# Substitutions in a nanobody against Weissella acylphosphatase

The target is an acylphosphatase from Weissella, a small enzyme that hydrolyses acyl phosphates.

Target sequence: MTIQAIQVQVTGRVQGVGFRYFVKLEAKRLGLVGSATNQADGSVLALAQGEETVLADFIDFLTHRQPAPYGRVDAVQQKIVAVNPQLTRFETH

Starting nanobody: QVQLQESGGGLVQPGGSLRLSCSASGSTSGINYMGWYRQALGKQRELVANISKGGSTKYIDSVKGRFTISRDNAKNMVYLQMNSLKPEDTAVYFCNAIRIPRGEDILIILYWGQGTQVTVSS

The two are predicted to dock like this:
Amino acid sequence: MTIQAIQVQVTGRVQGVGFRYFVKLEAKRLGLVGSATNQADGSVLALAQGEETVLADFIDFLTHRQPAPYGRVDAVQQKIVAVNPQLTRFETH
Amino acid sequence: QVQLQESGGGLVQPGGSLRLSCSASGSTSGINYMGWYRQALGKQRELVANISKGGSTKYIDSVKGRFTISRDNAKNMVYLQMNSLKPEDTAVYFCNAIRIPRGEDILIILYWGQGTQVTVSS
């Protein structure tokens, strides 16, 4: 079991469409902790931490599930970041 | 930059058939996947079928056996043959292309068409 943390920048029509709420719901279903935060450039920055294979499922969700009915994901860029062992929940900002 | 253009939508009776086409133009080199999504009014846009550059296909369960995706790499075309259509297949159908630069999973770029309406009703 390998705990990792990823930072994911999600570009598209992803603000003002309920996107962060759907991301939070899926992250909680997968048992991930972290956050989804609106950025000044219109993107959403997600921090997701959990088991490596579950993080892959999270990326699949962002790319292939298109969870916000009035939104549209145009790009997903991820990178590995340092694990924060004090994270206990997934929040939206 | 990739532009996608759908065609072939329309009105059809239950049990009928339609064939959707999608042409890709622009910087089409390096497209890893092409496929079709659909979106009924007020619903999430959902994957219908996807085909890789190598011809590997994926379908959602509700269309297996009824829909067939195919790809002409030389023409940068993808097709969706839809047979035995049902009212629940009614939706806007969007062509989609996915590029993963340099074959890495670090960046995933999605391109979308404008959509073509498919309506199945008597």
């Amino acid at each position: 079991m390998t705990i990792q943390a990823i930072q994911v920048q999600v570009t598209g029509r992803v603000q003002g469409v309920g996107f962060r709420y759907f991301v939070k719901l899926e992250a909680k279903r997968l048992g991930l902790v972290g956050s989804a935060t609106n950025q000044a450039d219109g993107s959403v920055l997600a921090l997701a931490q959990g088991e490596e294979t579950v993080l892959a499922d999270f990326i699949d969700f962002l790319t292939h599930r298109q969870p916000a009915p009035y939104g549209r994901v145009d790009a997903v860029q991820q990178k590995i970041v340092a694990v924060n062992p004090q994270l206990t929940r997934f929040e939206t900002h | 930059q990739v532009q996608l253009q759908e065609s072939g939508g329309g009105l059809v009776q239950p049990g009928g058939s339609l064939r959707l086409s999608c042409s890709a133009s622009g910087s089409t080199s390096g497209i890893n996947y092409m496929g079709w999504y659909r979106q009924a009014l007020g619903k999430q846009r959902e994957l219908v079928a996807n085909i890789s550059k190598g011809g590997s296909t994926k379908y959602i369960d509700s269309v297996k056996g009824r829909f067939t995706i195919s790809r002409d790499n030389a023409k940068n075309m993808v097709y969706l043959q839809m047979n035995s259509l049902k009212p629940e297949d009614t939706a806007v159908y969007f062509c989609n292309a996915i590029r993963i630069p340099r074959g890495e999973d670090i960046l995933i770029i999605l391109y979308w068409g404008q959509g073509t309406q498919v309506t199945v009703s008597s």

The site spans a target helix carrying Thr63 and His64, the following loop, and a strand from Arg72 to Lys79. The nanobody's CDR3 pairs with that strand through backbone hydrogen bonds, while its framework meets the helix end and loop. Numbering is sequential along each chain rather than by an antibody scheme.

All structures and binding changes here are computed, reflecting how a structure prediction model rates each interface, and none is measured. Each mutant is compared with the parent sequence, the best design up to that point.

## Leu110→Ile

Leu110 in CDR3 rests against target Asp74 and shares a backbone hydrogen bond with it. What does its isomer isoleucine do?

Prediction: The mutant ranks worse. Ile110 keeps the bond and also touches target Thr63 and Val73, but binder Ile108 loses Thr63. Branching nearer the backbone may disturb the local fit.

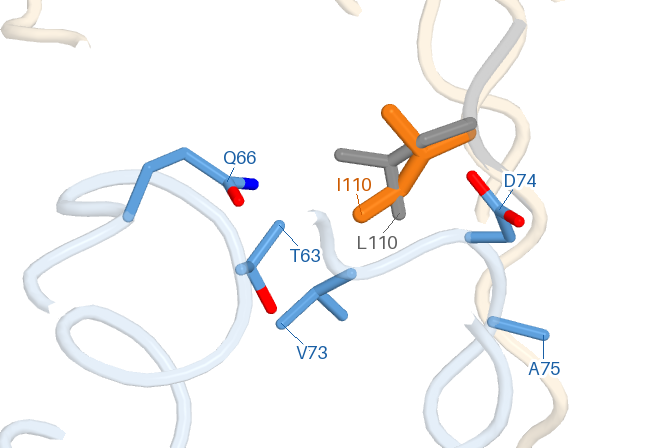
Leu110→Ile near target Thr63, Val73 and Asp74, with the old side chain gray, the new one orange and target residues blue. In every panel, a dashed line is a polar contact in that particular model; the text follows the consensus of the predictions, so the two can differ.

## Asn50→His, Ile98→Phe and Ile108→Tyr

Binder Asn50 and Ile98 graze target His64, while Ile108 lies against target Thr63 and pairs with the Val76 backbone. How do three aromatic replacements fare?

Prediction: This mutant ranks far worse, and the model cannot place it reliably. Crowding is plausible, but no single substitution can be blamed.

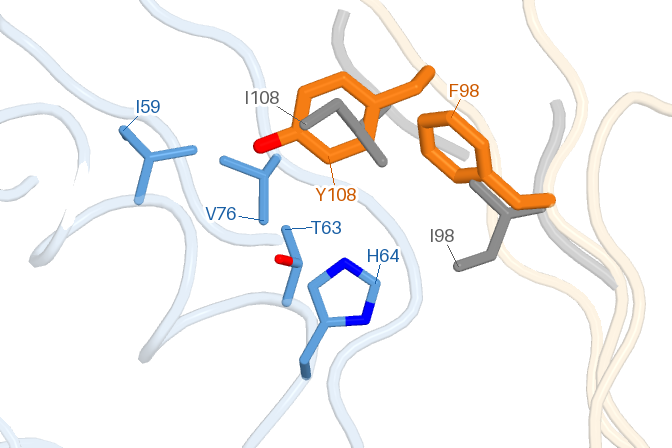
Ile108→Tyr and Ile98→Phe laid onto the parent's pose, near target Ile59, Thr63, His64 and Val76.

## Asn50→His, Asp105→Gln and Ile106→Leu

Binder Asn50 brushes target His64, and Asp105 and Ile106 use their backbones to hydrogen-bond with target Gln78. What happens when all three change?

Prediction: The ranking is about the same, so the parent stays. His50 has no lasting contact and Gln105 only skims Gln78, while Leu106 keeps the backbone bond and leans on Gln78. These side chains seem to have some freedom.

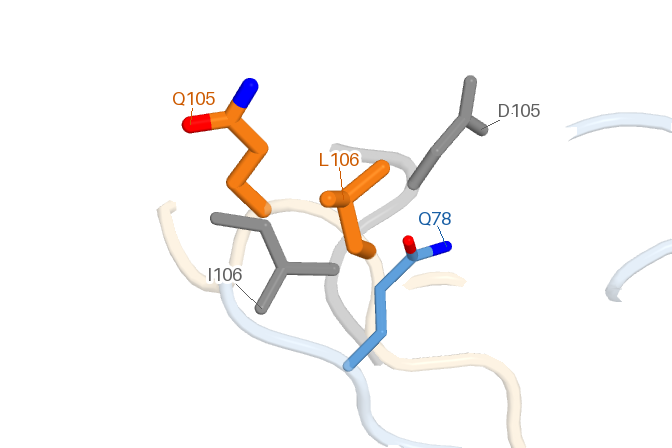
Ile106→Leu and Asp105→Gln beside target Gln78.

## Leu110→Met

What if binder Leu110, lying against target Asp74, becomes the flexible, unbranched methionine?

Prediction: Predicted affinity falls. Met110 retains the Asp74 contacts and adds target Thr63, so lost contacts do not explain it. Together with the isoleucine result, this suggests that leucine's shape matters beyond its hydrophobicity.

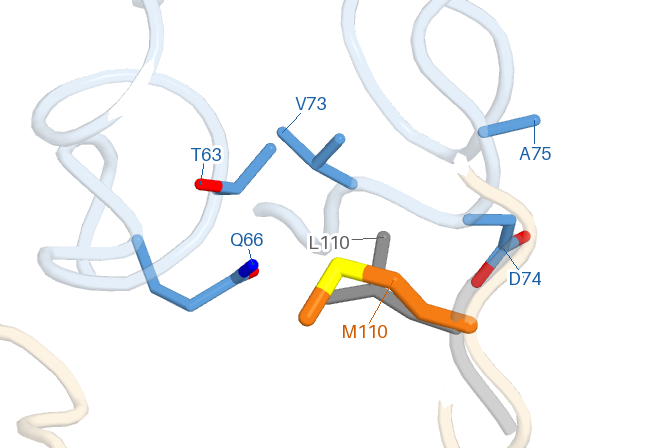
Leu110→Met near target Thr63, Val73 and Asp74.

## Leu107→Asn, Ile108→Trp and Ile109→Thr

In CDR3, Leu107 touches target Gln77, Ile108 meets Thr63 and Val76, and Ile109 lightly contacts Asp74 and Ala75. What comes of a tryptophan between two polar residues?

Prediction: The mutant is expected to be a far weaker binder, and no dependable complex emerges. Tryptophan may be too large beside the helix, or the polar replacements may unsettle the strand pairing.

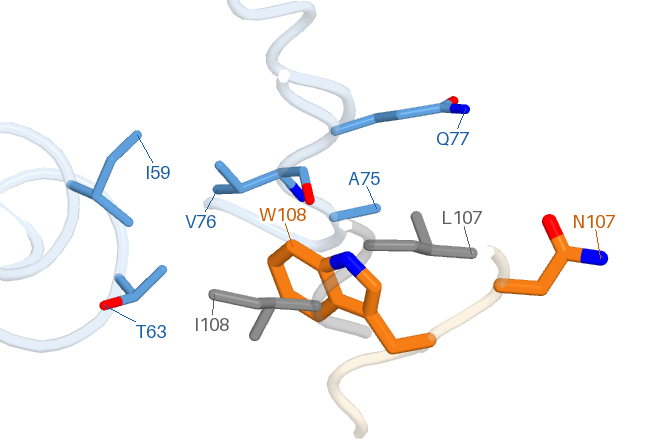
Ile108→Trp and Leu107→Asn laid onto the parent's pose, near target Thr63, Val76 and Gln77.

## Ile98→Glu and Leu107→Ile

Binder Ile98 only just reaches target His64, and Leu107 sits against target Gln77. How do an acid and an isomer compare?

Prediction: The mutant ranks better and becomes the parent sequence. Glu98 hydrogen-bonds to His64, while binder Tyr37 gives up its bond to that residue. Ile107 still touches Gln77, and binder Leu110 gains target Val73. A carboxylate is a plausible partner for histidine, though this pair of substitutions cannot apportion the credit.

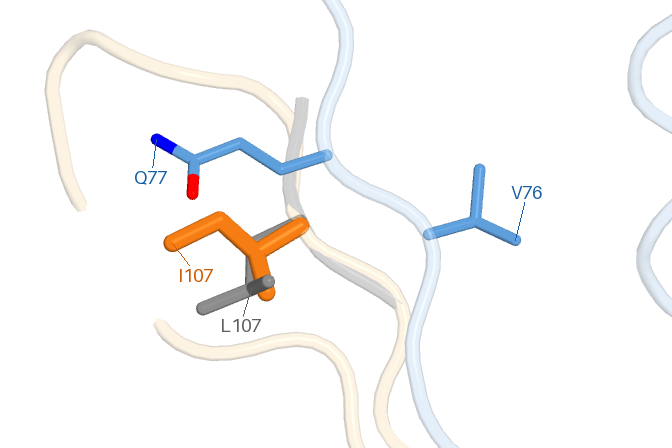
Leu107→Ile beside target Val76 and Gln77.

## Lys58→Arg

Lys58 in CDR2 makes no consistent contact with the target. What does arginine change?

Prediction: Predicted affinity holds about level, and the substitution is not kept. Arg58 forms a salt bridge with target Asp60 and a hydrogen bond with His64. Such polar contacts may only repay the cost of displacing water.

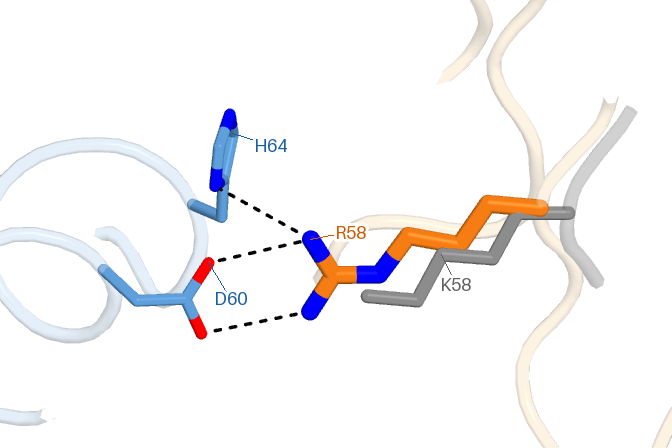
Lys58→Arg with target Asp60 and His64.

## Ile106→Phe and Leu110→Phe

Binder Ile106 pairs with target Gln78, and Leu110 now nestles among target Thr63, Val73 and Asp74. What is the effect of phenylalanine at both positions?

Prediction: Predicted affinity falls sharply. Both residues keep their contacts, but binder Tyr37 no longer rests on target His64. A ring at 110 may displace the framework, although a contribution from Phe106 cannot be excluded.

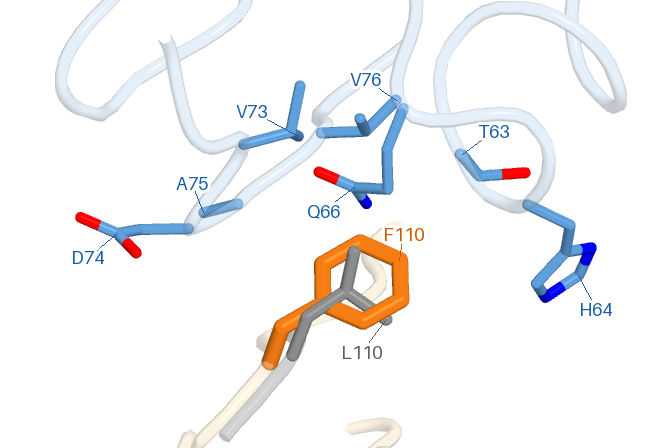
Leu110→Phe near target Thr63, His64, Val73 and Asp74.

## Glu98→Leu

Binder Glu98 hydrogen-bonds to target His64. How does leucine do in its place?

Prediction: This mutant ranks far worse. Leu98 makes only glancing contact with His64, and binder Leu110 loses target Val73. Since isoleucine here also lacked the hydrogen bond, the polar partner for His64 probably drove the earlier gain.

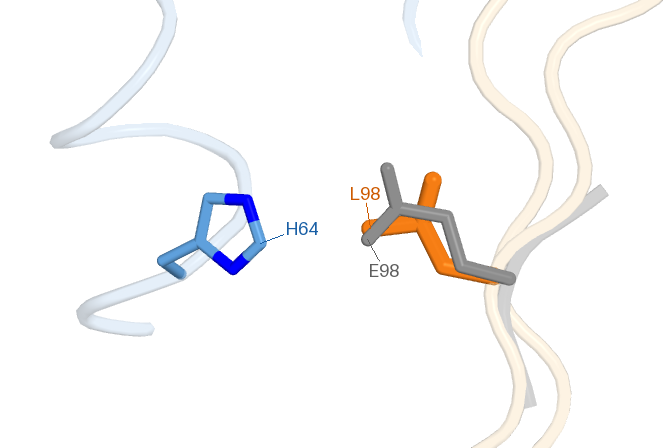
Glu98→Leu beside target His64.

## Glu104→Asp

Glu104 in CDR3 has no persistent target contact. What follows from shortening it by one carbon?

Prediction: Predicted affinity rises, and Asp104 joins the parent sequence. It has no regular target partner either, so contacts do not explain the gain. An effect on the CDR3 turn is possible.

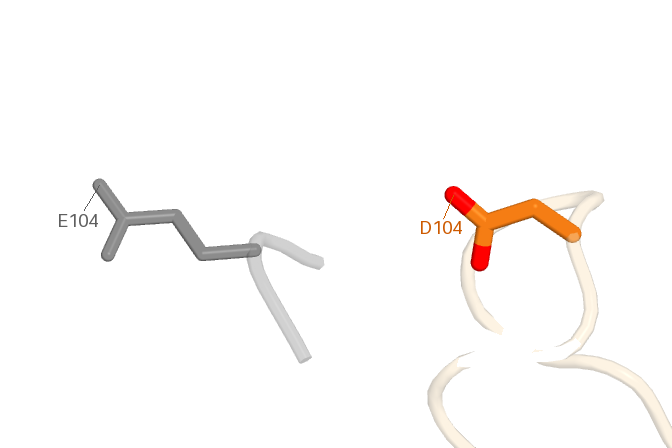
Glu104→Asp with the old binder laid onto the new pose and no target residue near enough to draw.

## Met34→Leu, Lys58→Arg and Pro101→Ile

Binder Met34 in CDR1, Lys58 in CDR2 and Pro101 in CDR3 all lack stable target contacts. What happens when they change together?

Prediction: The mutant is expected to be a stronger binder, and all three substitutions carry forward. Only Arg58 engages the target, bridging to Asp60 and both bonding with and lying against His64. In the framework, Tyr37 gains a hydrogen bond to the target Thr63 backbone, Leu47 one to the His64 backbone, and Arg45 a contact with Gln66. Binder Gln44 and Asp105 lose bonds to target Pro67 and Gln78, respectively.

The framework seems to settle differently against the helix end. Arg58 alone made little difference in an earlier parent, so the credit stays with the combination.

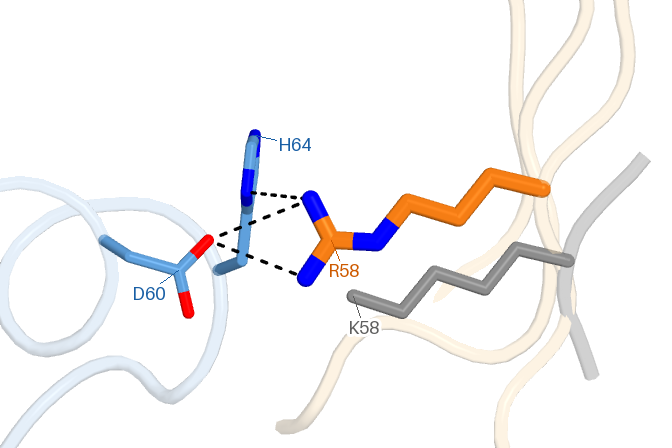
Lys58→Arg in the triple mutant, with target Asp60 and His64.

## Ile107→Thr, Ile108→Leu and Leu110→Asn

Binder Ile107 touches target Gln77, Ile108 meets Thr63 and Val76, and Leu110 contacts Thr63, Val73 and Asp74. How does a more polar strand fare?

Prediction: It ranks far worse. Thr107 scarcely reaches Gln77, while Leu108 preserves the old contacts. Asn110 hydrogen-bonds to the Val73 backbone but loses the nonpolar contacts with Thr63 and Val73. Binder Tyr37 and Leu47 lose their bonds to the helix, though Gln44 gains loop contacts. Reduced hydrophobic packing is a likely cause.

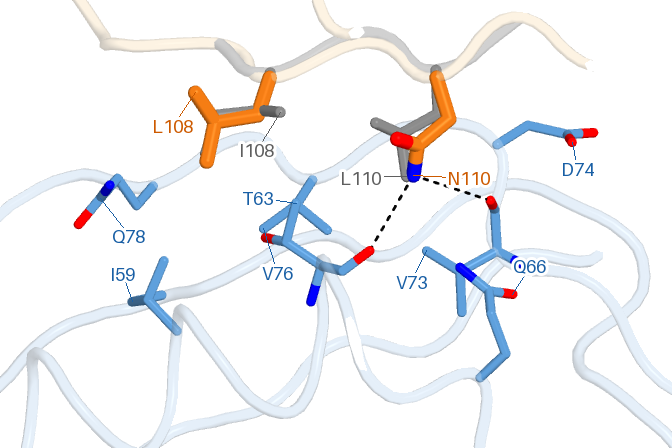
Leu110→Asn and Ile108→Leu near target Thr63, Val73, Asp74 and Val76.

## Ile109→Lys and Leu110→Ala

Binder Ile109 skims target Asp74 and Ala75, while Leu110 lies among Thr63, Val73 and Asp74. What do a positive charge and a small side chain bring?

Prediction: A large drop in predicted affinity follows. Lys109 forms no salt bridge with Asp74, and Ala110 cannot reach Thr63 or Val73. Binder Leu47 and Arg58 also lose their bonds to target His64. The space left at 110 may loosen the interface, though the lysine could contribute.

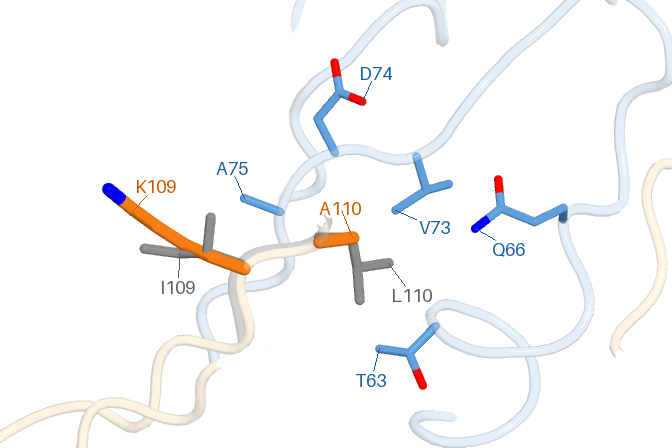
Leu110→Ala and Ile109→Lys near target Thr63, Val73, Asp74 and Ala75.

## Asp105→Tyr and Leu110→Arg

Binder Asp105 now hydrogen-bonds to target Gln77 and touches Lys79, and Leu110 adjoins target Thr63, Val73 and Asp74. What happens with tyrosine and arginine?

Prediction: The mutant ranks far worse, with its position on the target uncertain. A long, charged side chain may suit leucine's niche poorly despite the nearby Asp74, but the two substitutions cannot be separated.

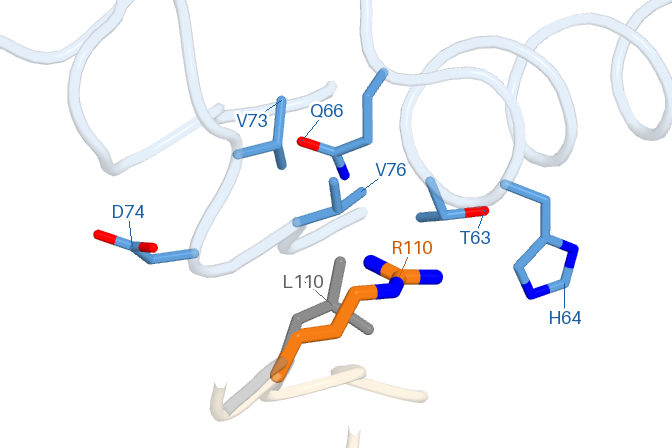
Leu110→Arg laid onto the parent's pose, near target Thr63, Val73 and Asp74.

## Asp105→Thr

How does neutral threonine compare with binder Asp105, which contacts target Gln77 and Lys79?

Prediction: Predicted affinity is essentially unchanged, and the parent stands. Thr105 still touches Gln77 but loses the hydrogen bond and the Lys79 contact, suggesting that neither contributes much.

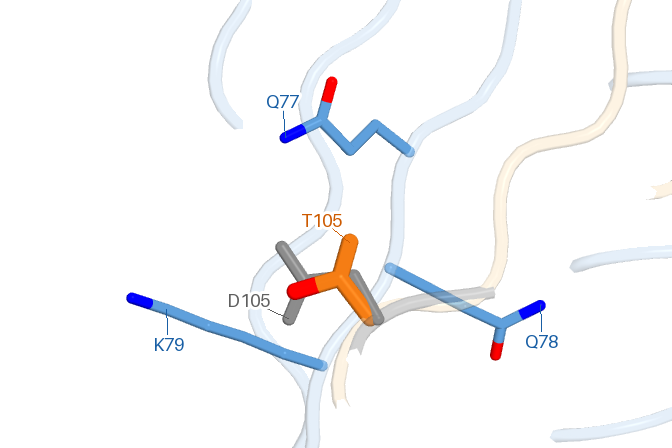
Asp105→Thr beside target Gln77, Gln78 and Lys79.

## Asp105→Glu and Leu110→Tyr

Binder Asp105 contacts target Gln77 and Lys79, and Leu110 contacts Thr63, Val73 and Asp74. What do a longer acid and a polar ring do?

Prediction: This mutant is expected to be a much weaker binder. Glu105 gains a salt bridge with Lys79, and Tyr110 a hydrogen bond to the Thr63 backbone. However, binder Glu98 loses its bond to target His64, Trp112 its bond to Asp74, and Ile108 its contact with Thr63. The ring probably disrupts its neighbours, at a cost the new bonds do not cover.

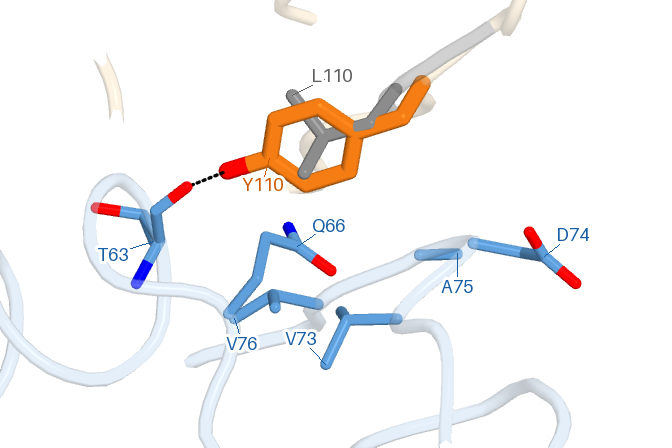
Leu110→Tyr near target Thr63, Gln66, Val73 and Asp74.

## Asp105→Thr and Ile106→Thr

Binder Asp105 meets target Gln77 and Lys79, while Ile106 lies against Gln78 and pairs with its backbone. What if both become threonine?

Prediction: The mutant ranks about level with the parent sequence, which is retained. Thr105 touches Gln77, and Thr106 keeps both Gln78 contacts. Position 106 seems to work mainly through its backbone.

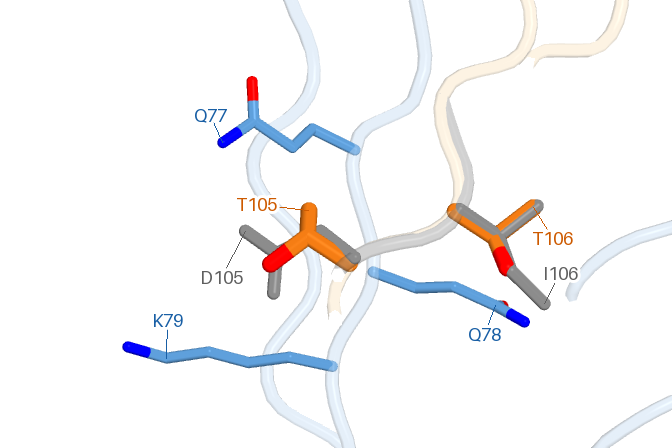
Ile106→Thr and Asp105→Thr along target Gln77, Gln78 and Lys79.

## Asn50→Tyr, Asp105→Asn and Ile106→Tyr

Binder Asn50 grazes target His64, Asp105 contacts Gln77 and Lys79, and Ile106 pairs with Gln78. How do two tyrosines and an amide fare?

Prediction: The mutant ranks worse. Tyr50 finds no lasting partner, Asn105 merely rests against Gln77, and Tyr106 keeps the Gln78 contacts. Binder Leu47 and Arg58 lose their bonds to target His64, and Trp112 its bond to Asp74. Added bulk may shift the pose, but the responsible substitution is unclear.

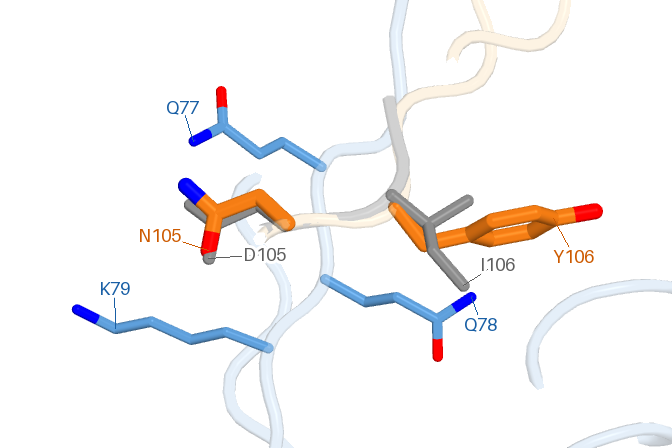
Ile106→Tyr and Asp105→Asn along target Gln77, Gln78 and Lys79.

## The best design

The best design carries Met34→Leu, Lys58→Arg, Ile98→Glu, Pro101→Ile, Glu104→Asp and Leu107→Ile. It ranks far better than the starting nanobody, and its interface is predicted with confidence.

Final sequence: QVQLQESGGGLVQPGGSLRLSCSASGSTSGINYLGWYRQALGKQRELVANISKGGSTRYIDSVKGRFTISRDNAKNMVYLQMNSLKPEDTAVYFCNAERIIRGDDIIIILYWGQGTQVTVSS

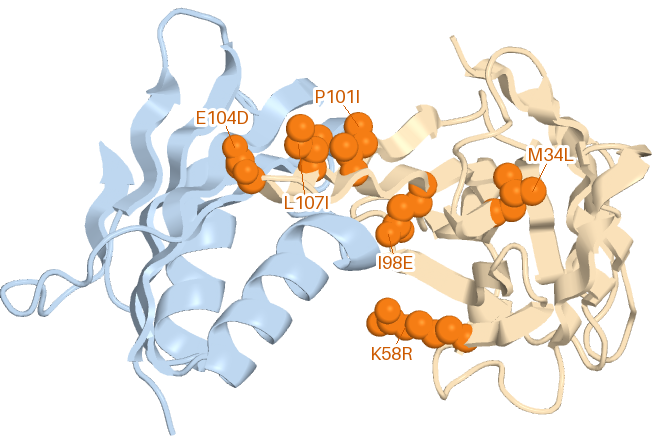
The final complex, with the target pale blue, the binder pale orange and side chains that differ from the start as orange spheres.

## What does this target want from a binder?

The predictions favor a CDR3 strand whose residues 106, 108 and 110 pair with the backbone of target Gln78, Val76 and Asp74. Leucine is the preferred side chain at 110, against target Thr63 and Val73. Isoleucine and methionine rank worse there, and every combination with an aromatic, polar, charged or tiny replacement ranks far worse. Aliphatic residues at 107 to 109 are the safer choice, and large rings at 108 appear only in poorly ranked combinations.

At the helix, the predictions favor giving target His64 a hydrogen-bonding partner, binder Glu98, rather than a hydrophobic side chain. Binder Tyr37, Leu47 and Arg58 also surround His64 in the best design, with Arg58 reaching target Asp60. Framework Gln39, Gln44, Arg45 and Trp112 cover the target's loop and the start of its strand, though their side chains are untested.

Binder positions 105 and 106 tolerate modest changes such as threonine. Away from the contacts, the predictions favor Asp104 and, as a set with Arg58, Leu34 and Ile101. They give no support to adding a salt bridge or hydrogen bond at the expense of the fit around binder Leu110 or target His64.